# Substitutions in a nanobody against a DUF4041 protein

A lone histidine sat among acidic, basic and small nonpolar side chains at a mostly helical site on the target, a DUF4041 domain-containing protein from Micromonosporaceae. All structures and effects on binding here were computed predictions, not measurements.

Target sequence: MVTEETALLQEAGAYQYRHPLSDAVAYQSQLSRLQDQIKAMTRKDGGAVKAAIGWTVNGSAAEGRAMVRDFSKLMLRAYNAEADNLVRGLKPYKLDSAADRLGKVAATIAKLGKTMDIRIAEEYHRLRVKELEPHRRLPGEGS

Starting nanobody: DVQLQASGGGSVQAGGSLRLSCVASQNISDFYTIGWYRQVPGSQRERVALITGKVPLYAGSVEGRFTISRDNAKNSIYLQMNNLKPEDSAVYYCRANNDNEYWGQGTQVTVSS

Structure prediction before any mutation:
């Protein structure tokens, strides 16, 4: 039976994603690939947020799964809201500040979610931070 | 109040290596962003490398040559710089952020042709 943790992780990517316009055709192509990778990770089990497997509450696996699912969903929503806000307001001279703010959200989630091992997936964070760095060449994924 | 002490700069020939160190006066495990920046006189300070959410990111000009790391047990931040080029010459500053922003005093790196 497919677990609610699987459904939670997939649901985490349902929220709308946007990016400001690029200045160059080549940059637009790289940005489109980045956006596709972000979308793909939000649909993938354990793609955008990681959490404990087999967590229990008072011996109940079902209550444990529900708690992990609910906290993961809330925390990922907070992360995505900040990431989208930073992308929408991005200016070249504000890149470091934006990376700091998104890093703070990721660190806060890891700290608050420590007992259930809830944290933003490292690759998802990398993609969202690269989204903040205009004109950068995307790293190779499949080599 | 956190103090960052940067060291490890010096003079090397092009193609050489240096390892920068930055020691914090307190536990750095709570810092959610750490990084290295560099500045050439008359220019704005630029980001070289950072770690955020355990993910290292690099400026394109140094990717593949530089490696940022942290050692929470030693309260230290490092930058391993390989295959150095003259354009890497700058004052390098470490930075850490945990709701407050802290900067090291800088360490000079000079790469000769």
């Amino acid at each position: 039976m497919v677990t609610e943790e699987t459904a939670l992780l997939q649901e985490a990517g349902a929220y709308q994603y946007r990016h400001p316009l690029s200045d160059a055709v080549a940059y637009q192509s790289q940005l489109s690939r980045l956006q596709d990778q972000i979308k793909a990770m939000t649909r993938k089990d354990g793609g955008a947020v990681k959490a404990a497997i087999g967590w229990t509450v008072n011996g109940s696996a079902a209550e444990g799964r529900a708690m992990v699912r609910d906290f993961s969903k809330l925390m990922l929503r907070a992360y995505n809201a900040e990431a989208d806000n930073l992308v929408r307001g991005l200016k070249p001279y504000k890149l470091d500040s934006a990376a700091d703010r998104l890093g703070k959200v990721a660190a806060t989630i890891a700290k608050l979610g420590k007992t259930m091992d809830i944290r933003i997936a490292e690759e998802y964070h990398r993609l969202r931070v690269k989204e903040l760095e205009p004109h950068r060449r995307l790293p190779g994924e499949g080599s | 109040d956190v103090q960052l002490q940067a060291s490890g700069g010096g003079s090397v020939q092009a193609g050489g290596s240096l390892r920068l160190s930055c020691v914090a006066s307190q536990n750095i495990s709570d810092f959610y962003t750490i990084g290295w920046y560099r500045q050439v006189p008359g220019s704005q300070r630029e980001r070289v490398a950072l770690i955020t959410g355990k993910v290292p990111l690099y400026a394109g000009s140094v990717e593949g040559r530089f490696t940022i790391s942290r050692d929470n047990a030693k309260n230290s931040i490092y930058l391993q710089m390989n295959n150095l080029k003259p354009e890497d010459s700058a004052v390098y500053y470490c930075r850490a952020n945990n709701d407050n922003e802290y900067w090291g005093q800088g360490t000079q790196v000079t790469v000769s042709s």

Numbering ran sequentially along each chain, not by an antibody scheme. Each mutant was compared with the parent sequence, the best design up to that point.

## Mutant 1

The binder changed Y to Q at position 32 (CDR1), and T to H at 52 and A to E at 59 (CDR2). Y32 had rested against target G103, K104 and A107, T52 had hydrogen-bonded to H125 and touched V129, and A59 had grazed R136. The substitutions rendered the binder far less sticky in the prediction. No reliable pose emerged; histidine may have been too bulky beside target H125.

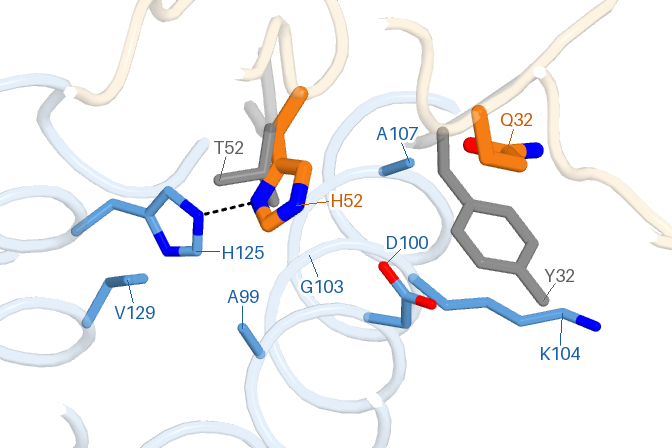
T52H and Y32Q near target G103, K104, A107 and H125, with old side chains gray, new ones orange and target residues blue. Only one of the repeated predictions is pictured each time, with dashes for its possible hydrogen bonds; the description keeps to bonds found in a majority of the models.

## Mutant 2

This mutant changed D to S at position 30, V to N at 55 and L to A at 57. D30 had lacked a steady partner, while V55 had leaned on target R126 and L57 on V129. The predicted binding call was much weakened. The binder could not be placed confidently, perhaps because two nonpolar contacts went with nothing to replace them.

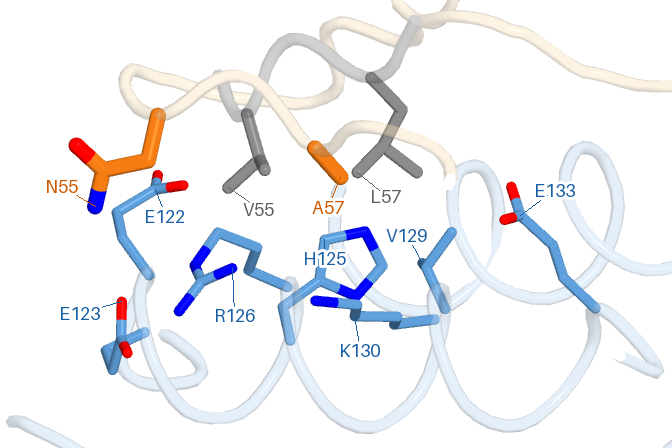
V55N and L57A near target R126 and V129.

## Mutant 3

The substitutions were Y to F at position 32, whose ring had covered target G103, K104 and A107, and L to V at 50, which had brushed A99. With both applied, binding was presumably greatly reduced. The pose was uncertain, and the earlier contacts did not explain why such conservative changes cost so much.

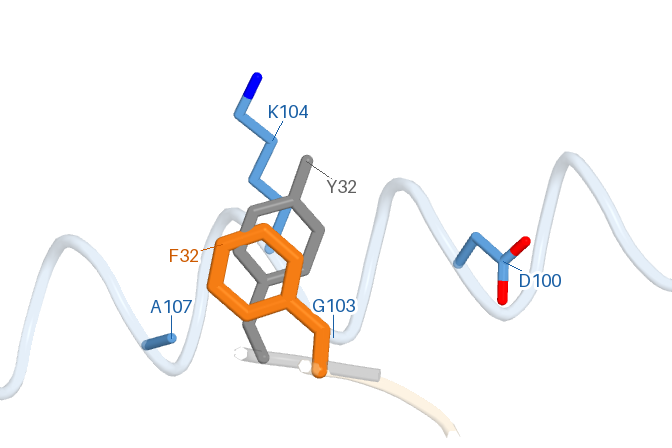
Y32F near target G103, K104 and A107.

## Mutant 4

CDR2 changed K to H at position 54, P to Y at 56 and A to Q at 59. K54 had lain against target E122, P56 had no lasting contact, and A59 had just reached R136. These left the binder less sticky, as modelled. No dependable pose formed; losing a positive charge near E122, or proline's hold on the loop, may have mattered.

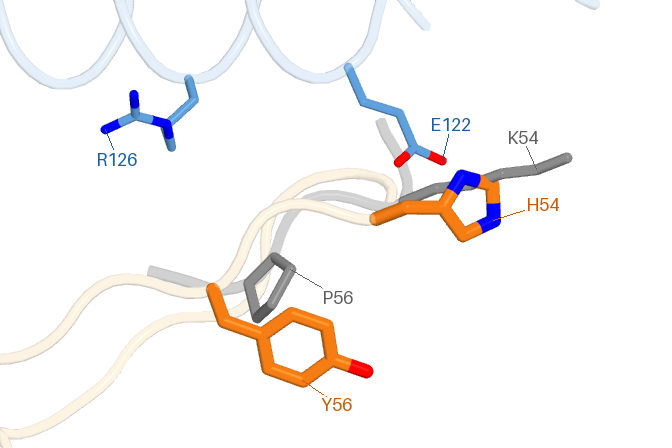
K54H and P56Y near target E122 and R126.

## Mutant 5

The binder changed D to A at position 30, T to K at 52 and R to F at 95 (CDR3). D30 had been free, T52 bonded to target H125, and R95 salt-bridged to D100. The computed call on binding was sharply weaker. The complex was unresolved, and phenylalanine could not have replaced the ion pair.

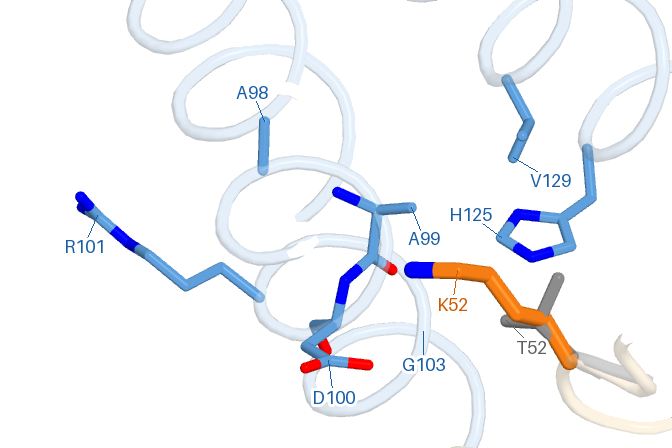
T52K, laid onto the parent's pose, near target H125 and V129.

## Mutant 6

This mutant changed Y to E at position 32, R to T at 95 and N to D at 97. Y32 had contacted target G103, K104 and A107, R95 had paired with D100, and N97 had skimmed it. With these in place, expected binding dropped steeply. No pose was trustworthy; trading positive charge for negative near D100 plausibly caused repulsion.

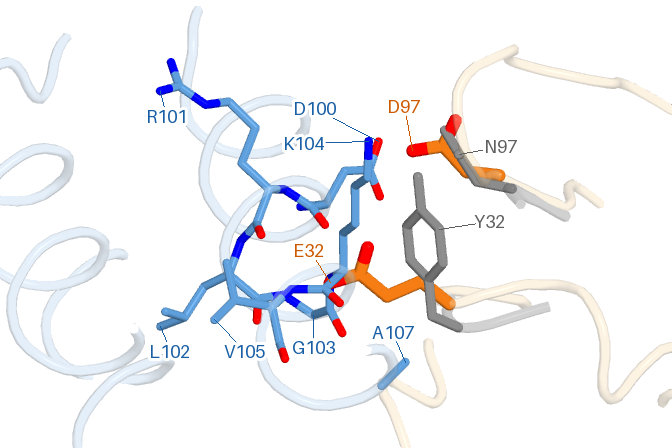
Y32E and N97D, laid onto the parent's pose, near target D100 and K104.

## Mutant 7

The substitutions were G to S at position 53, Y to T at 58 and N to Y at 97. G53 had lightly touched target H125, Y58 had no steady partner, and N97 had grazed D100. Together they made the binder stickier in the prediction, and all three entered the parent sequence.

The pose shifted. Y97 settled against target D100, S53 brushed G103, A106, A107 and H125, and T58 stayed free, while binder Y32 left G103. The new ring may have added useful surface, though no substitution was tested alone.

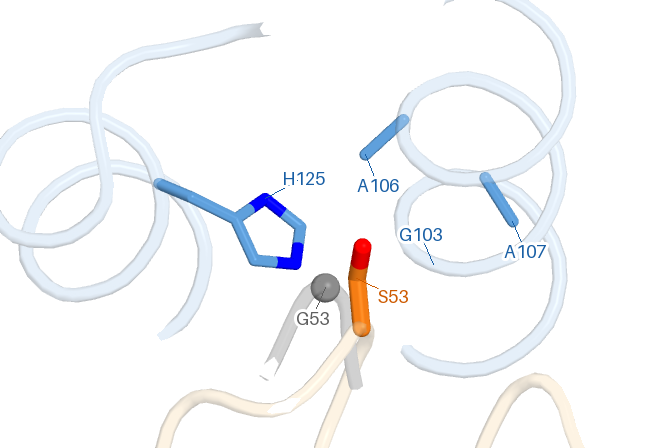
G53S near target G103, A106, A107 and H125.

## Mutant 8

The binder changed Y to W at position 32, S to R at 53 and L to G at 57. Y32 had rested on target K104 and A107, S53 had skimmed H125 and nearby small residues, and L57 had lain across R126 and V129. Predicted binding was called much weaker. No convincing pose remained, possibly because the larger side chains crowded the helices.

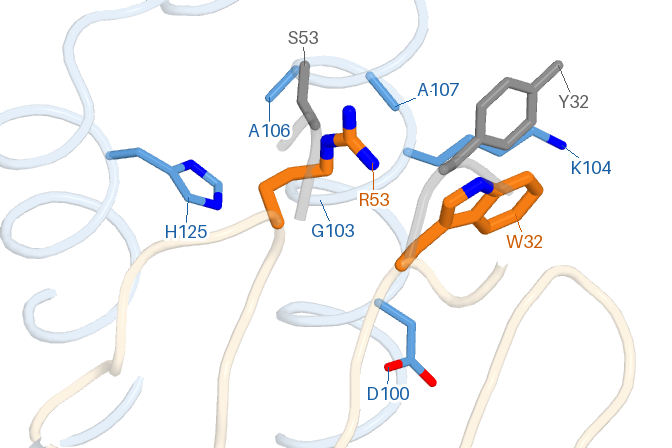
Y32W and S53R near target K104, A107 and H125.

## Mutant 9

This mutant changed L to P at position 57, which had touched target R126 and V129, and R to W at 95, the partner of D100. With the pair applied, binding was presumably heavily reduced. The placement was unreliable; proline may have distorted CDR2, and tryptophan offered D100 no charge.

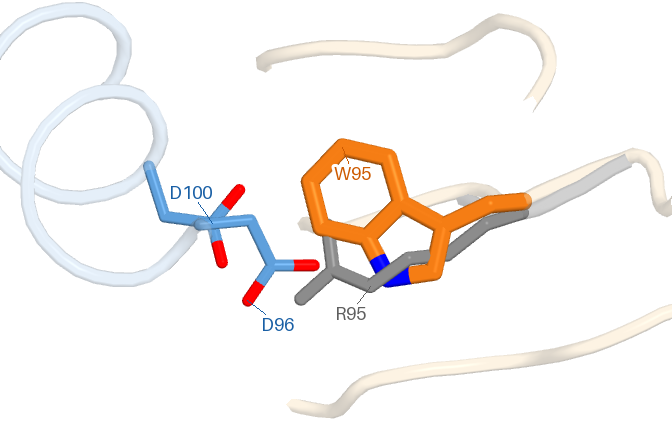
R95W, laid onto the parent's pose, near target D96 and D100.

## Mutant 10

The substitutions were Y to N at position 32, which had leaned on target K104 and A107, and L to D at 57, which had covered R126 and V129. They rendered the modelled binder far less sticky.

N32 touched target G103 and K104 and hydrogen-bonded to the G103 backbone. D57 met V129 and salt-bridged to K130, though close to the like-charged E133. Binder T58 and E63 also engaged K130, but T52 lost its hydrogen bond to H125. That loss, or the missing ring, may have outweighed the gains.

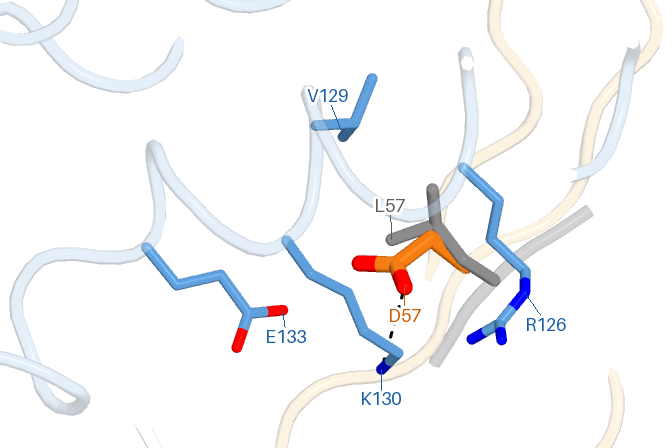
L57D near target V129, K130 and E133.

## Mutant 11

The binder changed T to G at position 33, L to Y at 57 and R to S at 95. T33 had hydrogen-bonded to target D100, R95 had paired with it, and L57 had touched R126 and V129. The computed binding call was greatly weakened. No firm pose appeared, plausibly because D100 lost both polar partners.

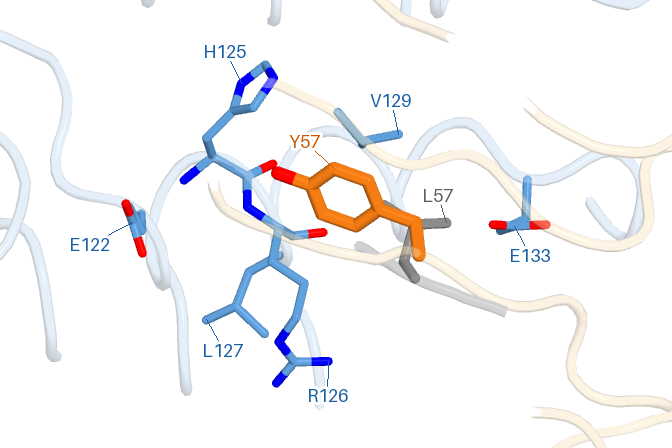
L57Y, laid onto the parent's pose, near target R126 and V129.

## Mutant 12

This mutant changed T to H at position 52, L to H at 57 and R to K at 95. The old residues had held target H125 and V129, R126 and V129, and D100, respectively. With all three applied, expected binding fell a long way. The pose was uncertain despite the conserved charge at 95, hinting at crowding in CDR2 or a need for arginine's reach.

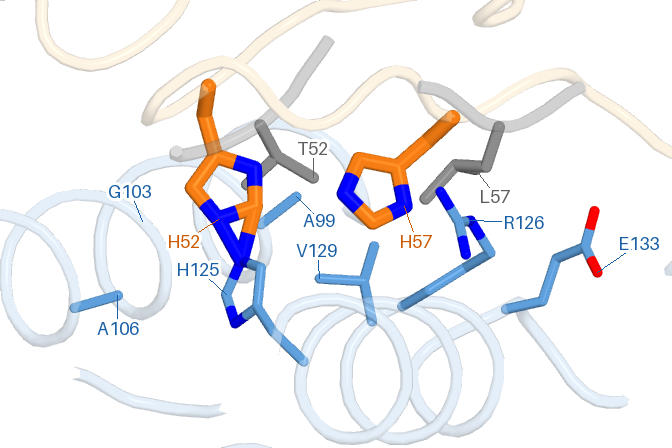
T52H and L57H near target H125, R126 and V129.

## Mutant 13

The substitutions were L to M at position 50, A to D at 59 and R to H at 95. L50 had grazed target A99 and V129, A59 had been free, and R95 had bridged to D100. The binder came out much less sticky by prediction. It found no assured position; histidine, shorter and mostly neutral, probably served D100 poorly.

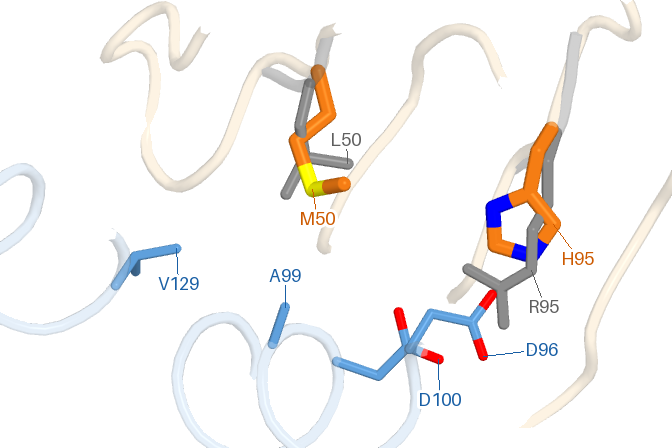
L50M and R95H, laid onto the parent's pose, near target A99, D100 and V129.

## Mutant 14

CDR1 changed Y to Q at position 32, which had lain on target K104 and A107, and T to S at 33, which had bonded to D100. The modelled call on binding was far weaker. No credible pose formed. Serine kept a hydroxyl, so losing the tyrosine seemed the likelier cause.

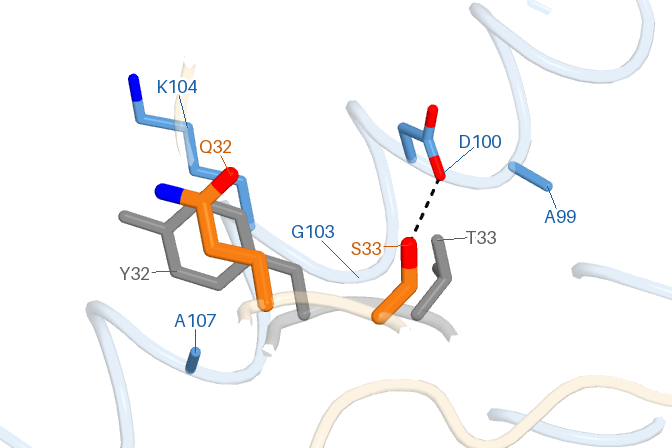
Y32Q and T33S near target D100, K104 and A107.

## Mutant 15

CDR2 changed T to S at position 52 and L to D at 57. T52 had hydrogen-bonded to target H125 and touched V129, and L57 had rested on R126 and V129. With both applied, binding was presumably enhanced, and this became the parent sequence.

S52 kept the H125 hydrogen bond and added one involving backbone. D57 touched target V129 and salt-bridged to K130, still near E133, while binder T58 gained a backbone hydrogen bond to K130. Unlike mutant 10, which shared D57, this one retained Y32 and the H125 bond, which may have let the new ion pair pay off.

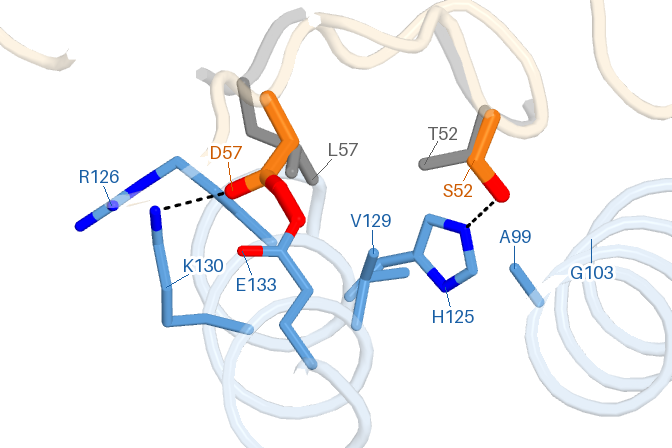
T52S and L57D near target H125, V129, K130 and E133.

## What the target favored

Mutant 15 was the best design, carrying S52, S53, D57, T58 and Y97. Its predicted binding was far better than the start's, with moderate confidence in the interface.

Final nanobody: DVQLQASGGGSVQAGGSLRLSCVASQNISDFYTIGWYRQVPGSQRERVALISSKVPDTAGSVEGRFTISRDNAKNSIYLQMNNLKPEDSAVYYCRAYNDNEYWGQGTQVTVSS

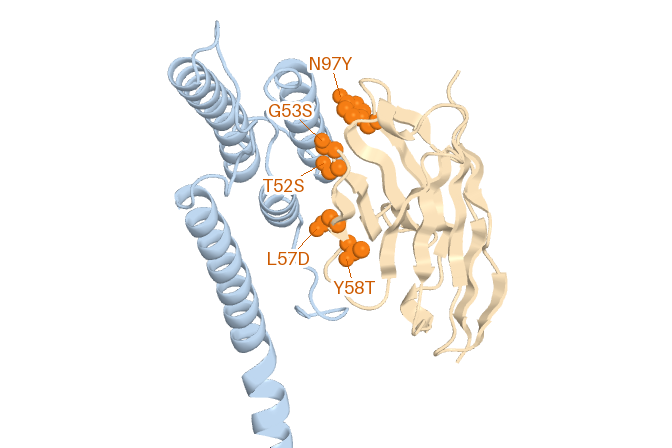
The final complex, with the target pale blue, the binder pale orange and side chains differing from the start as orange spheres.

The predictions favored complementary charges: binder R95 with target D100, D99 with K104, D57 and framework E63 with K130, and framework R47 with E133. They favored hydroxyls for hydrogen bonds, from a small residue at 52 to H125, T33 to D100 and framework Y37 to D96. Packing came from Y32 on K104 and A107, Y97 on D100, and V55 on E122, H125 and R126.

They disfavored replacing binder Y32 or R95, even conservatively, and placing a bulky residue at 52. At 57, only aspartate appeared in an improved mutant, and only alongside S52 with Y32 intact. Because substitutions always came in groups, these preferences remained inferences.